A nanobody against an XRE-family regulator from Selenomonas

An aspartate on a helix, followed directly by a glycine, marked the binding site on the target, a Selenomonas transcriptional regulator containing an XRE-family helix-turn-helix domain. The pair placed a negative charge beside backbone that no side chain covered.

Target sequence: MTELSKNLQHIRAARGLRQQDVADGLGINRATYANYEAGQRSPNHVMLMKLAALFQVHVDDLLGFRPDESHLLPEEISLLERFRRLPVAKRAFFSRWVDFELQDNPNIDKKEPPFSSK

Starting nanobody sequence: EVQLVESGGGLVQAGGSLRLSCAASGSISRFLAQRWYRQAPGKQRELVASIYMFGDTDYVDSVKGRFTISRDNAENTLYLQMNSLKPEDTAVYYCWDSRIGRSAQSYWGQGTQVTVSS

Predicted starting complex, target first:
């Protein structure tokens, strides 16, 4: 059901291992390991590290977690790059404008748009 | 291929101690589980102790508190420290090794005799 449970099953099967073989390596009951693959139980962080070591993969690969650009849309990456090139004062102004757009504030009376120039 | 060579067996008086060794040689694949079994004359081979990839251990009740399974990772050697030996511990002791490679494979040693005299 989870990305982790799918990855565990795929990695184990690709290596020709039975669930019992992984359970033996971990020193747990086969049923406990089977529950990780079924998504009915989540391994704690210690167990995740043992699984990564047993399979010789990174924990990120098990979790399907890509905290870098792989988890951001291309337009989000582009926006962050452009935001980082702004002067600090303009970054602060942009952040306040985003806050205004996200949270309707009836006490803010604005006569012009934030970036209005002629 | 992995080859297992047991040593350390012998004749000992009741109450004495022995330390069995099982040296693994051959391909350097990682172990999943290692175990000691024993077989007394006319009886079936029985599990004595297990150690798993990440250090957890299990023992049959009849040896708990008297036997300790351990390993030396640098020497790729499995040990069984046997204290407070009893005549009923008399048996041929076998090491067993399960390794991870492309798939799980298991290996047996040829056995070492332990004889405990009363």

Residues were numbered sequentially along each chain, without an antibody numbering scheme. All structures and all effects on binding were computed rather than measured.

In the starting model, that aspartate, Asp24, formed a salt bridge with binder Arg35, while its neighbour Gly25 made a backbone hydrogen bond with binder Met53. Binder Leu32 and Phe54 lay against target Gly25 and Leu54, and binder Arg30 bonded to the backbone of target Ala53 and Leu54. Each variant of the nanobody was built from and compared with the reference, the best design up to that point.

Changing phenylalanine 54 to isoleucine and isoleucine 100 to glycine was predicted to impair binding severely. In CDR2, Phe54 had covered target Gly25, Leu26, Lys50, Ala53 and Leu54, while Ile100 in CDR3 had rested on target Leu17. The variant could not be placed reliably, and either loss of nonpolar surface could have been responsible.

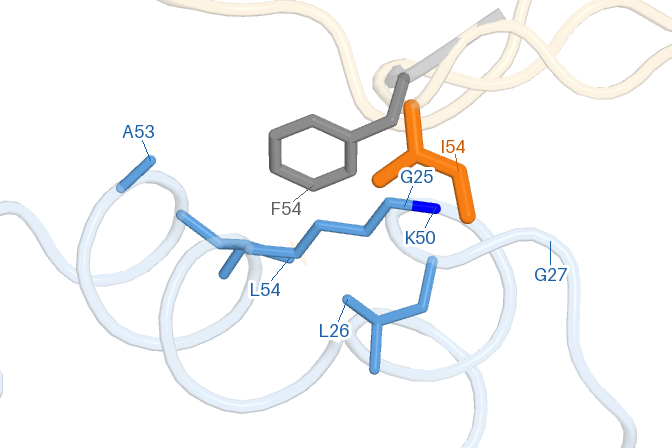
Phenylalanine 54 to isoleucine, overlaid on the reference pose near target Gly25, Leu26 and Leu54, with the old side chain gray, the new one orange and target residues blue. Each close-up shows one of several predicted models, with close polar atoms joined by dashes; the description keeps to bonds found in a majority of the models.

Tyrosine 52 to serine, together with glutamine 105 to threonine, was predicted to improve binding, and this variant became the reference. Tyr52 had leaned on target Asp24 and Gly27, whereas serine only grazed that stretch, and neither residue at position 105 kept contact with the target. Binder Met53 also lost its backbone hydrogen bond, so the contacts did not explain the gain.

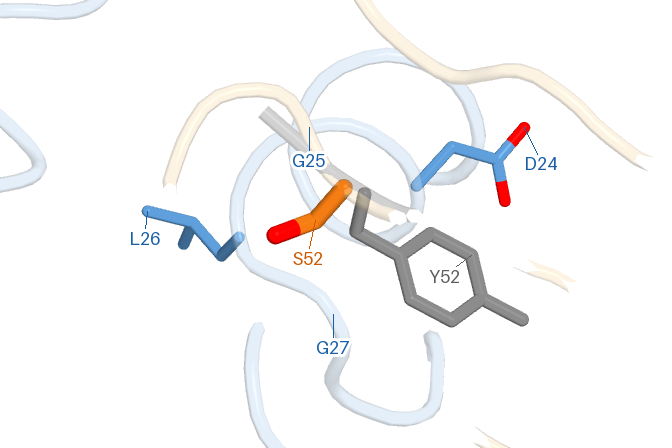
Tyrosine 52 to serine, beside target Asp24, Gly25, Leu26 and Gly27.

Serine 103 to threonine left predicted binding about the same and was not kept. Serine had sat against Gly16 in a target loop, and the branched threonine merely brushed it, which suggested that this contact contributed little.

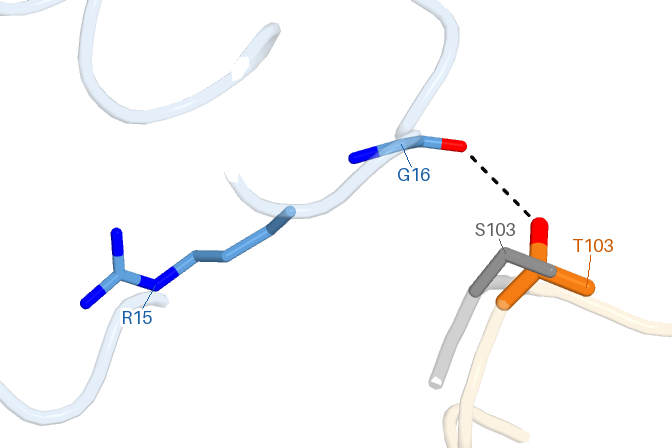
Serine 103 to threonine, near target Arg15 and Gly16.

A variant combining leucine 32 to phenylalanine with aspartate 56 to alanine was predicted to impair binding greatly. In the reference, Leu32 of CDR1 fitted against target Asp21, Gly25 and Leu54, and binder Asp56 formed a salt bridge with target Lys50. No dependable arrangement emerged for the variant. Crowding by the ring and loss of the charge pair were both plausible causes.

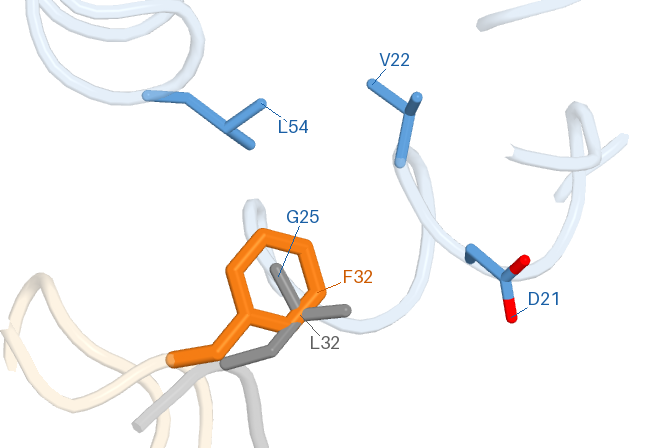
Leucine 32 to phenylalanine, among target Asp21, Val22, Gly25 and Leu54.

On its own, arginine 35 to asparagine was predicted to impair binding, so the reference stood. The salt bridge to target Asp24 disappeared, and the shorter, neutral asparagine found no lasting partner. Reach and positive charge therefore seemed useful here.

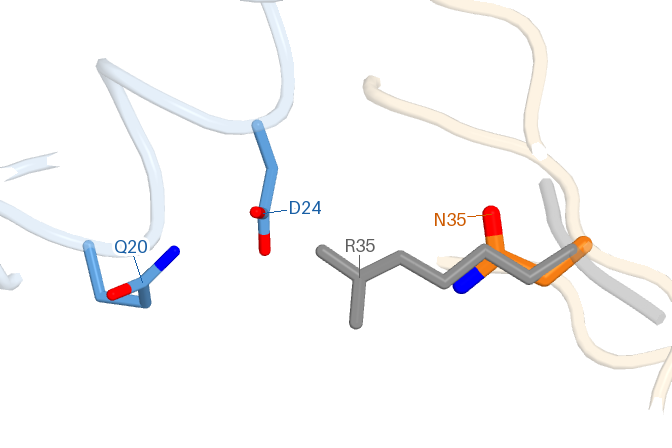
Arginine 35 to asparagine, with target Gln20 and Asp24.

Predicted binding fell sharply when phenylalanine 54 to isoleucine was paired with serine 103 to isoleucine. The ring had lain across target Gly25, Leu26, Lys50 and Ala53, and the serine against target Gly16, but the variant's placement was uncertain. Isoleucine at position 54 had now featured in two large losses, though never alone.

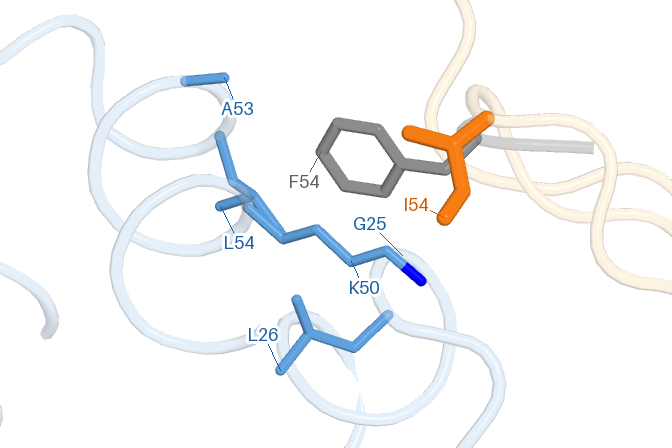
Phenylalanine 54 to isoleucine, overlaid on the reference pose near target Leu26, Lys50 and Ala53.

Serine 52 to glutamate with aspartate 56 to tyrosine was also predicted to impair binding strongly, and gave no trustworthy model of the complex. Glutamate may have brought a negative charge too near target Asp24, which serine had skimmed, while tyrosine could not reproduce the salt bridge to target Lys50. The two effects could not be separated.

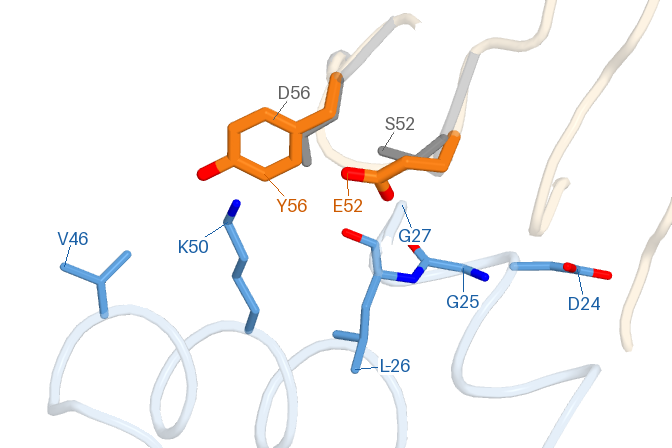
Serine 52 to glutamate and aspartate 56 to tyrosine, overlaid on the reference pose near target Asp24, Gly27 and Lys50.

For arginine 30 to lysine with phenylalanine 54 to leucine, the prediction was much weaker binding. Arg30 had bonded to the backbone of target Leu54 and lain against target Gln56, while Phe54 occupied the patch around target Leu26. Keeping a positive charge at one position and a nonpolar group at the other was not enough to preserve a well-defined complex.

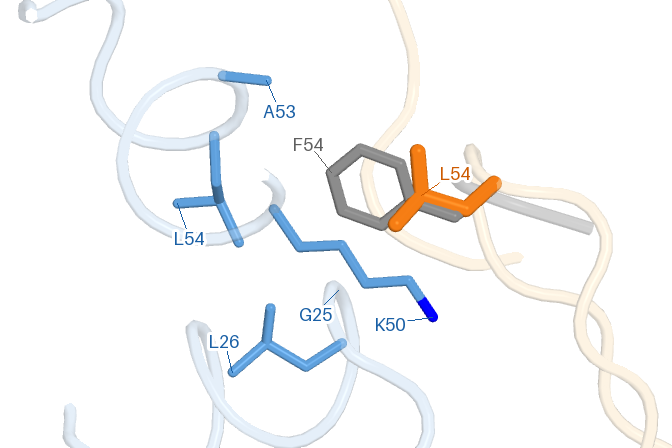
Phenylalanine 54 to leucine, overlaid on the reference pose near target Gly25, Leu26 and Lys50.

Changing arginine 30 to leucine and leucine 32 to arginine was predicted to impair binding severely, leaving the nanobody's position unresolved. A leucine side chain could not donate the hydrogen bond to the backbone of target Leu54. Arginine at position 32 would have put a long, charged group where leucine had met target Gly25 and Leu54, perhaps a poor fit despite the nearby target Asp21.

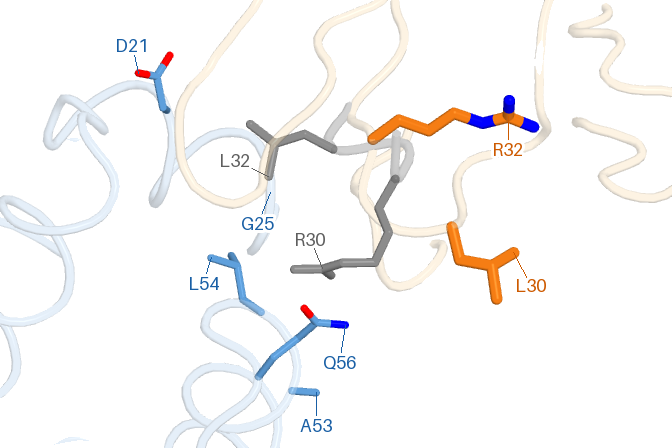
Leucine 32 to arginine and arginine 30 to leucine, overlaid on the reference pose near target Asp21, Leu54 and Gln56.

The single change of phenylalanine 54 to glutamine was predicted to impair binding greatly, and the complex could no longer be modelled with confidence. A polar amide was presumably a poor substitute for a broad ring against target Gly25, Leu26, Ala53 and the hydrocarbon part of Lys50. This position alone could thus produce a large loss.

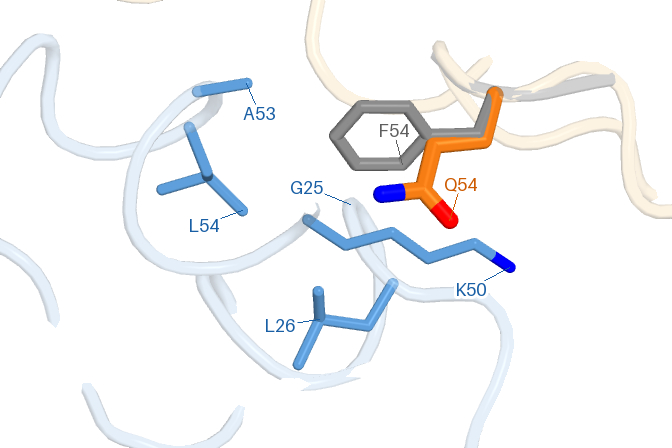
Phenylalanine 54 to glutamine, overlaid on the reference pose near target Leu26, Lys50 and Ala53.

A large impairment of binding was predicted for arginine 30 to tyrosine with leucine 32 to phenylalanine. Both original residues had engaged target Leu54, and with rings in their place no reliable binding mode was found. Both variants carrying Phe32 had fared badly, consistent with limited room over target Gly25, although each included another change.

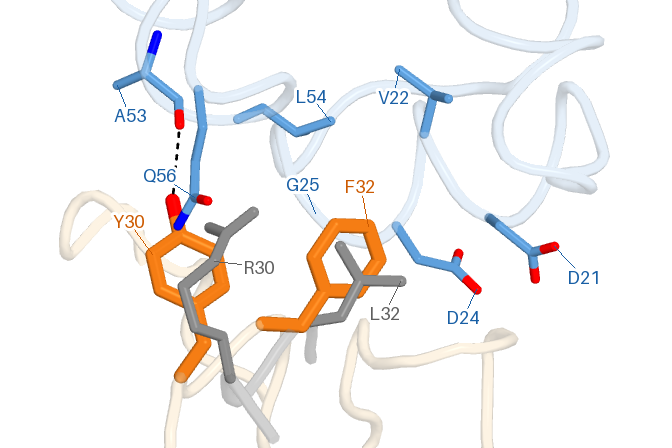
Leucine 32 to phenylalanine and arginine 30 to tyrosine, near target Asp21, Gly25, Leu54 and Gln56.

Arginine 30 to glutamate with alanine 104 to aspartate was likewise predicted to impair binding heavily, and the reference remained the design with Ser52 and Thr105. The new contacts could not be established. Glutamate would have been unable to donate arginine's hydrogen bond to the target backbone, and aspartate may have been repelled by target Asp21, against which Ala104 had rested.

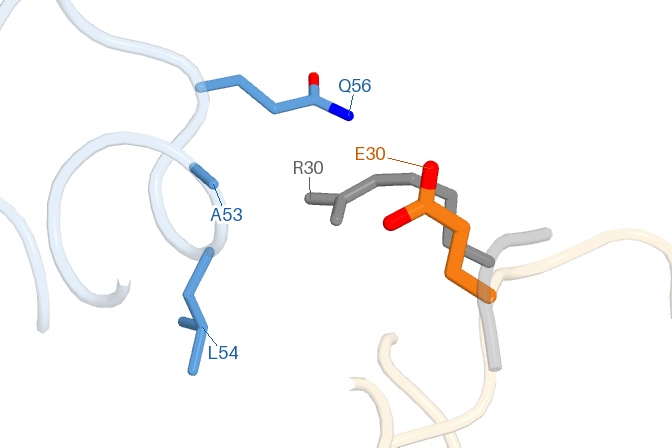
Arginine 30 to glutamate, beside target Ala53, Leu54 and Gln56.

Serine 103 to glycine was predicted to improve binding and was carried forward. Contact with target Gly16 gave way to a hydrogen bond between the backbones of binder Gly103 and target Arg15. Glycine's wider range of backbone angles may have allowed an approach that neither serine nor threonine favoured.

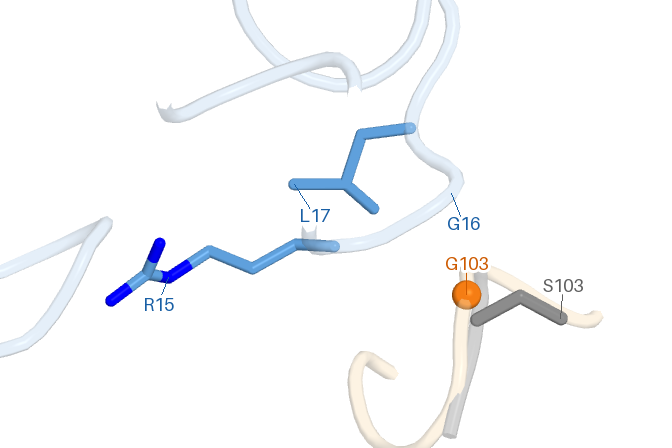
Serine 103 to glycine, alongside target Arg15, Gly16 and Leu17.

With serine 98 to lysine, predicted binding improved again, giving a new reference. Serine had made no persistent contact, whereas lysine reached from CDR3 to form salt bridges with target Asp21 and Asp24. It also came close to the positive target Arg18, but attraction to the acidic residues apparently outweighed that repulsion.

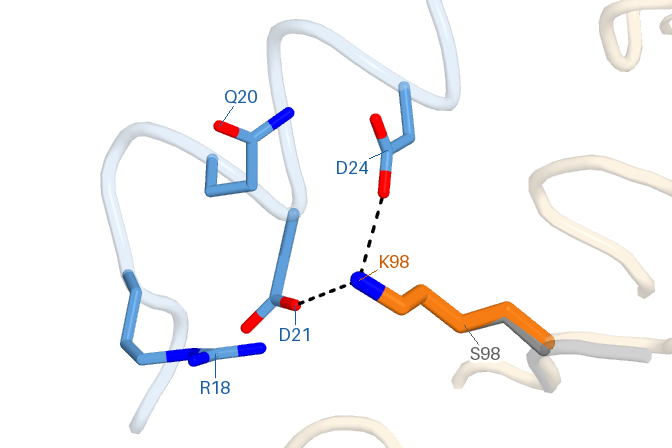
Serine 98 to lysine, with target Arg18, Gln20, Asp21 and Asp24.

Made alone, phenylalanine 54 to leucine was predicted to impair binding severely. Leucine still touched target Leu26 and Lys50 but no longer reached Gly25 or Ala53. Hydrophobicity thus seemed insufficient, and the breadth of the flat ring probably mattered.

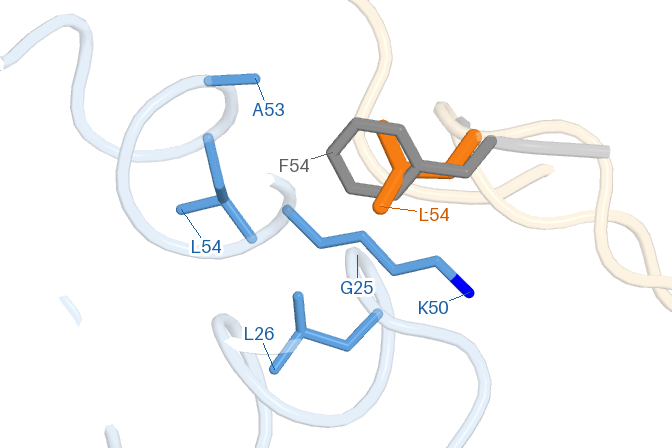
Phenylalanine 54 to leucine, among target Gly25, Leu26, Lys50 and Ala53.

Glycine 101 to threonine made no appreciable difference to predicted binding, and the reference was retained. Neither residue engaged the target steadily. The neighbouring binder Ile100 lost its contact with target Leu17, apparently at little cost.

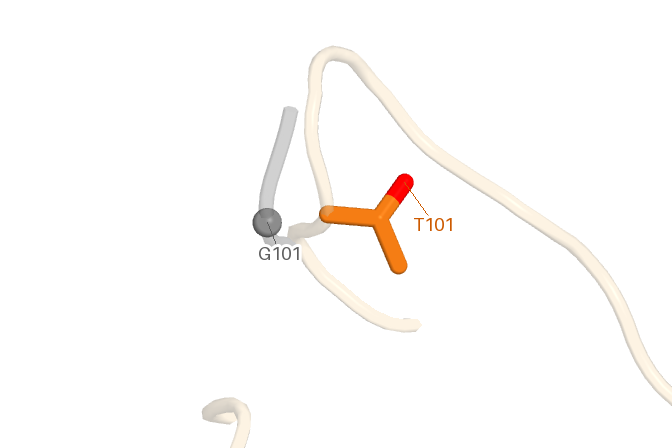
Glycine 101 to threonine, with no target residue near enough to be drawn.

Predicted binding was also essentially unchanged by serine 106 to glutamate, which was not adopted. Glutamate formed a salt bridge with target Arg18 where serine had had no stable partner. The attraction may only have repaid the cost of removing water from the charges.

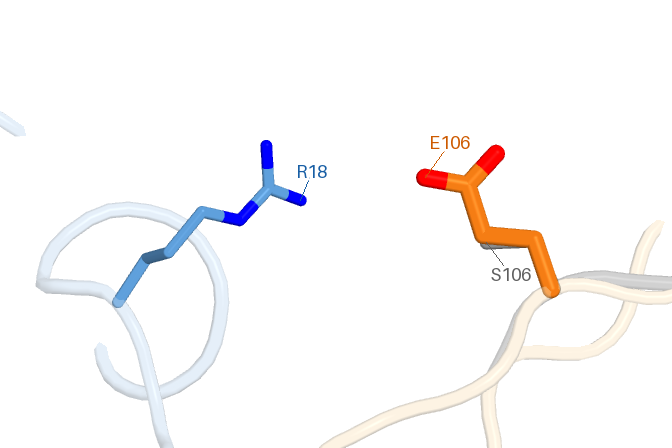
Serine 106 to glutamate, beside target Arg18.

Phenylalanine 31 to valine with glycine 101 to threonine was predicted to improve binding, and both changes were kept. Neither position held a lasting target contact before or after. Elsewhere, binder Met53 regained its backbone hydrogen bond with target Gly25, while binder Ile100 and Gly103 lost their links to target Leu17 and Arg15, respectively. Because Thr101 alone had been neutral, the gain probably required Val31, perhaps through a shift in how the loops sat.

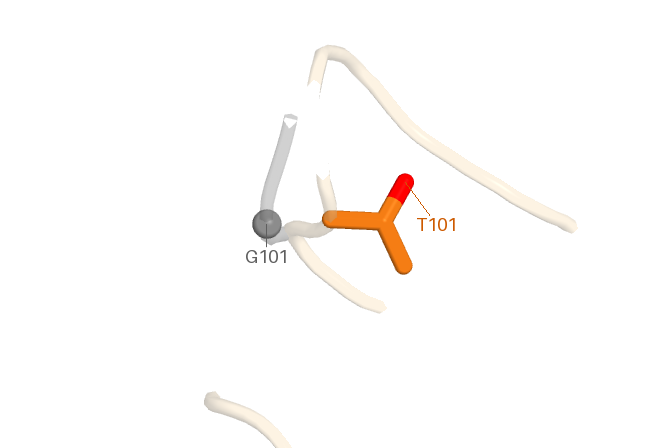
Glycine 101 to threonine, with no target residue within drawing range.

Phenylalanine 54 to glutamate was predicted to impair binding greatly and was discarded. In this reference the ring lay against target Leu26, Lys50, Ala53 and Leu54, but glutamate made only glancing contact with target Gly25, Lys50 and Ala53. It formed no salt bridge with the lysine, and its charge probably suited the largely nonpolar patch poorly.

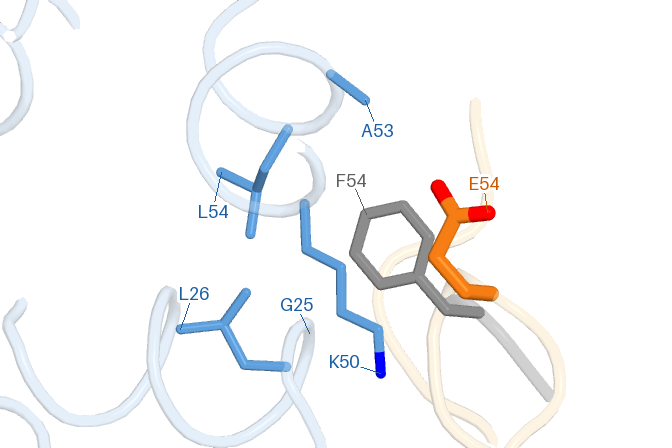
Phenylalanine 54 to glutamate, among target Gly25, Leu26, Lys50, Ala53 and Leu54.

The best design overall carried Val31, Ser52, Lys98, Thr101, Gly103 and Thr105. Its interface was modelled with confidence, and it was predicted to bind far better than the starting nanobody.

Final nanobody sequence: EVQLVESGGGLVQAGGSLRLSCAASGSISRVLAQRWYRQAPGKQRELVASISMFGDTDYVDSVKGRFTISRDNAENTLYLQMNSLKPEDTAVYYCWDKRITRGATSYWGQGTQVTVSS

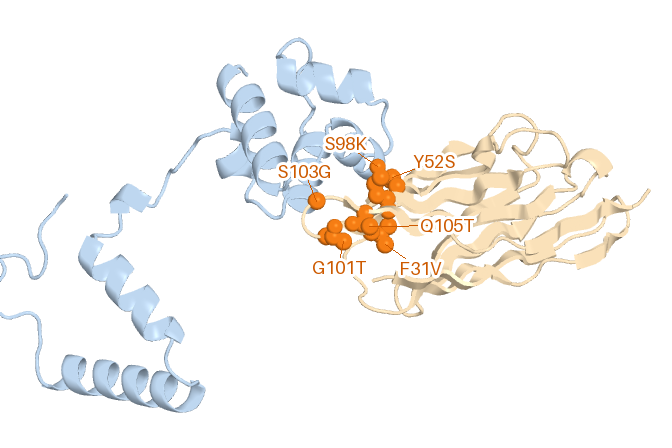
The whole final complex, with the target pale blue, the binder pale orange and side chains that differ from the start as orange spheres.

Taken together, the predictions favoured an aromatic ring on the target's nonpolar patch and long, positive side chains facing its aspartates. Binder Phe54 covered target Leu26, Lys50, Ala53 and Leu54, and leucine, glutamine and glutamate were each poor replacements. Binder Arg35 paired with target Asp24, and binder Lys98 with both Asp21 and Asp24. Glycine was preferred at position 103, although its hydrogen bond did not persist.

The favoured interface also kept binder Arg30 as a hydrogen-bond donor to target Ala53, Leu54 and Gln56, the nonpolar Leu32 and Met53 over target Gly25, the acidic Asp56 opposite target Lys50, and the small Ala33 and Ala104 against the target's aspartates. Support for these was weaker, since they were changed only in pairs or not at all. The predictions argued most clearly against giving up the ring at position 54 or the arginine at 35, and more tentatively against replacing Arg30 or Asp56, enlarging Leu32, or placing acidic residues at 52 or 104, beside the target's own negative charges.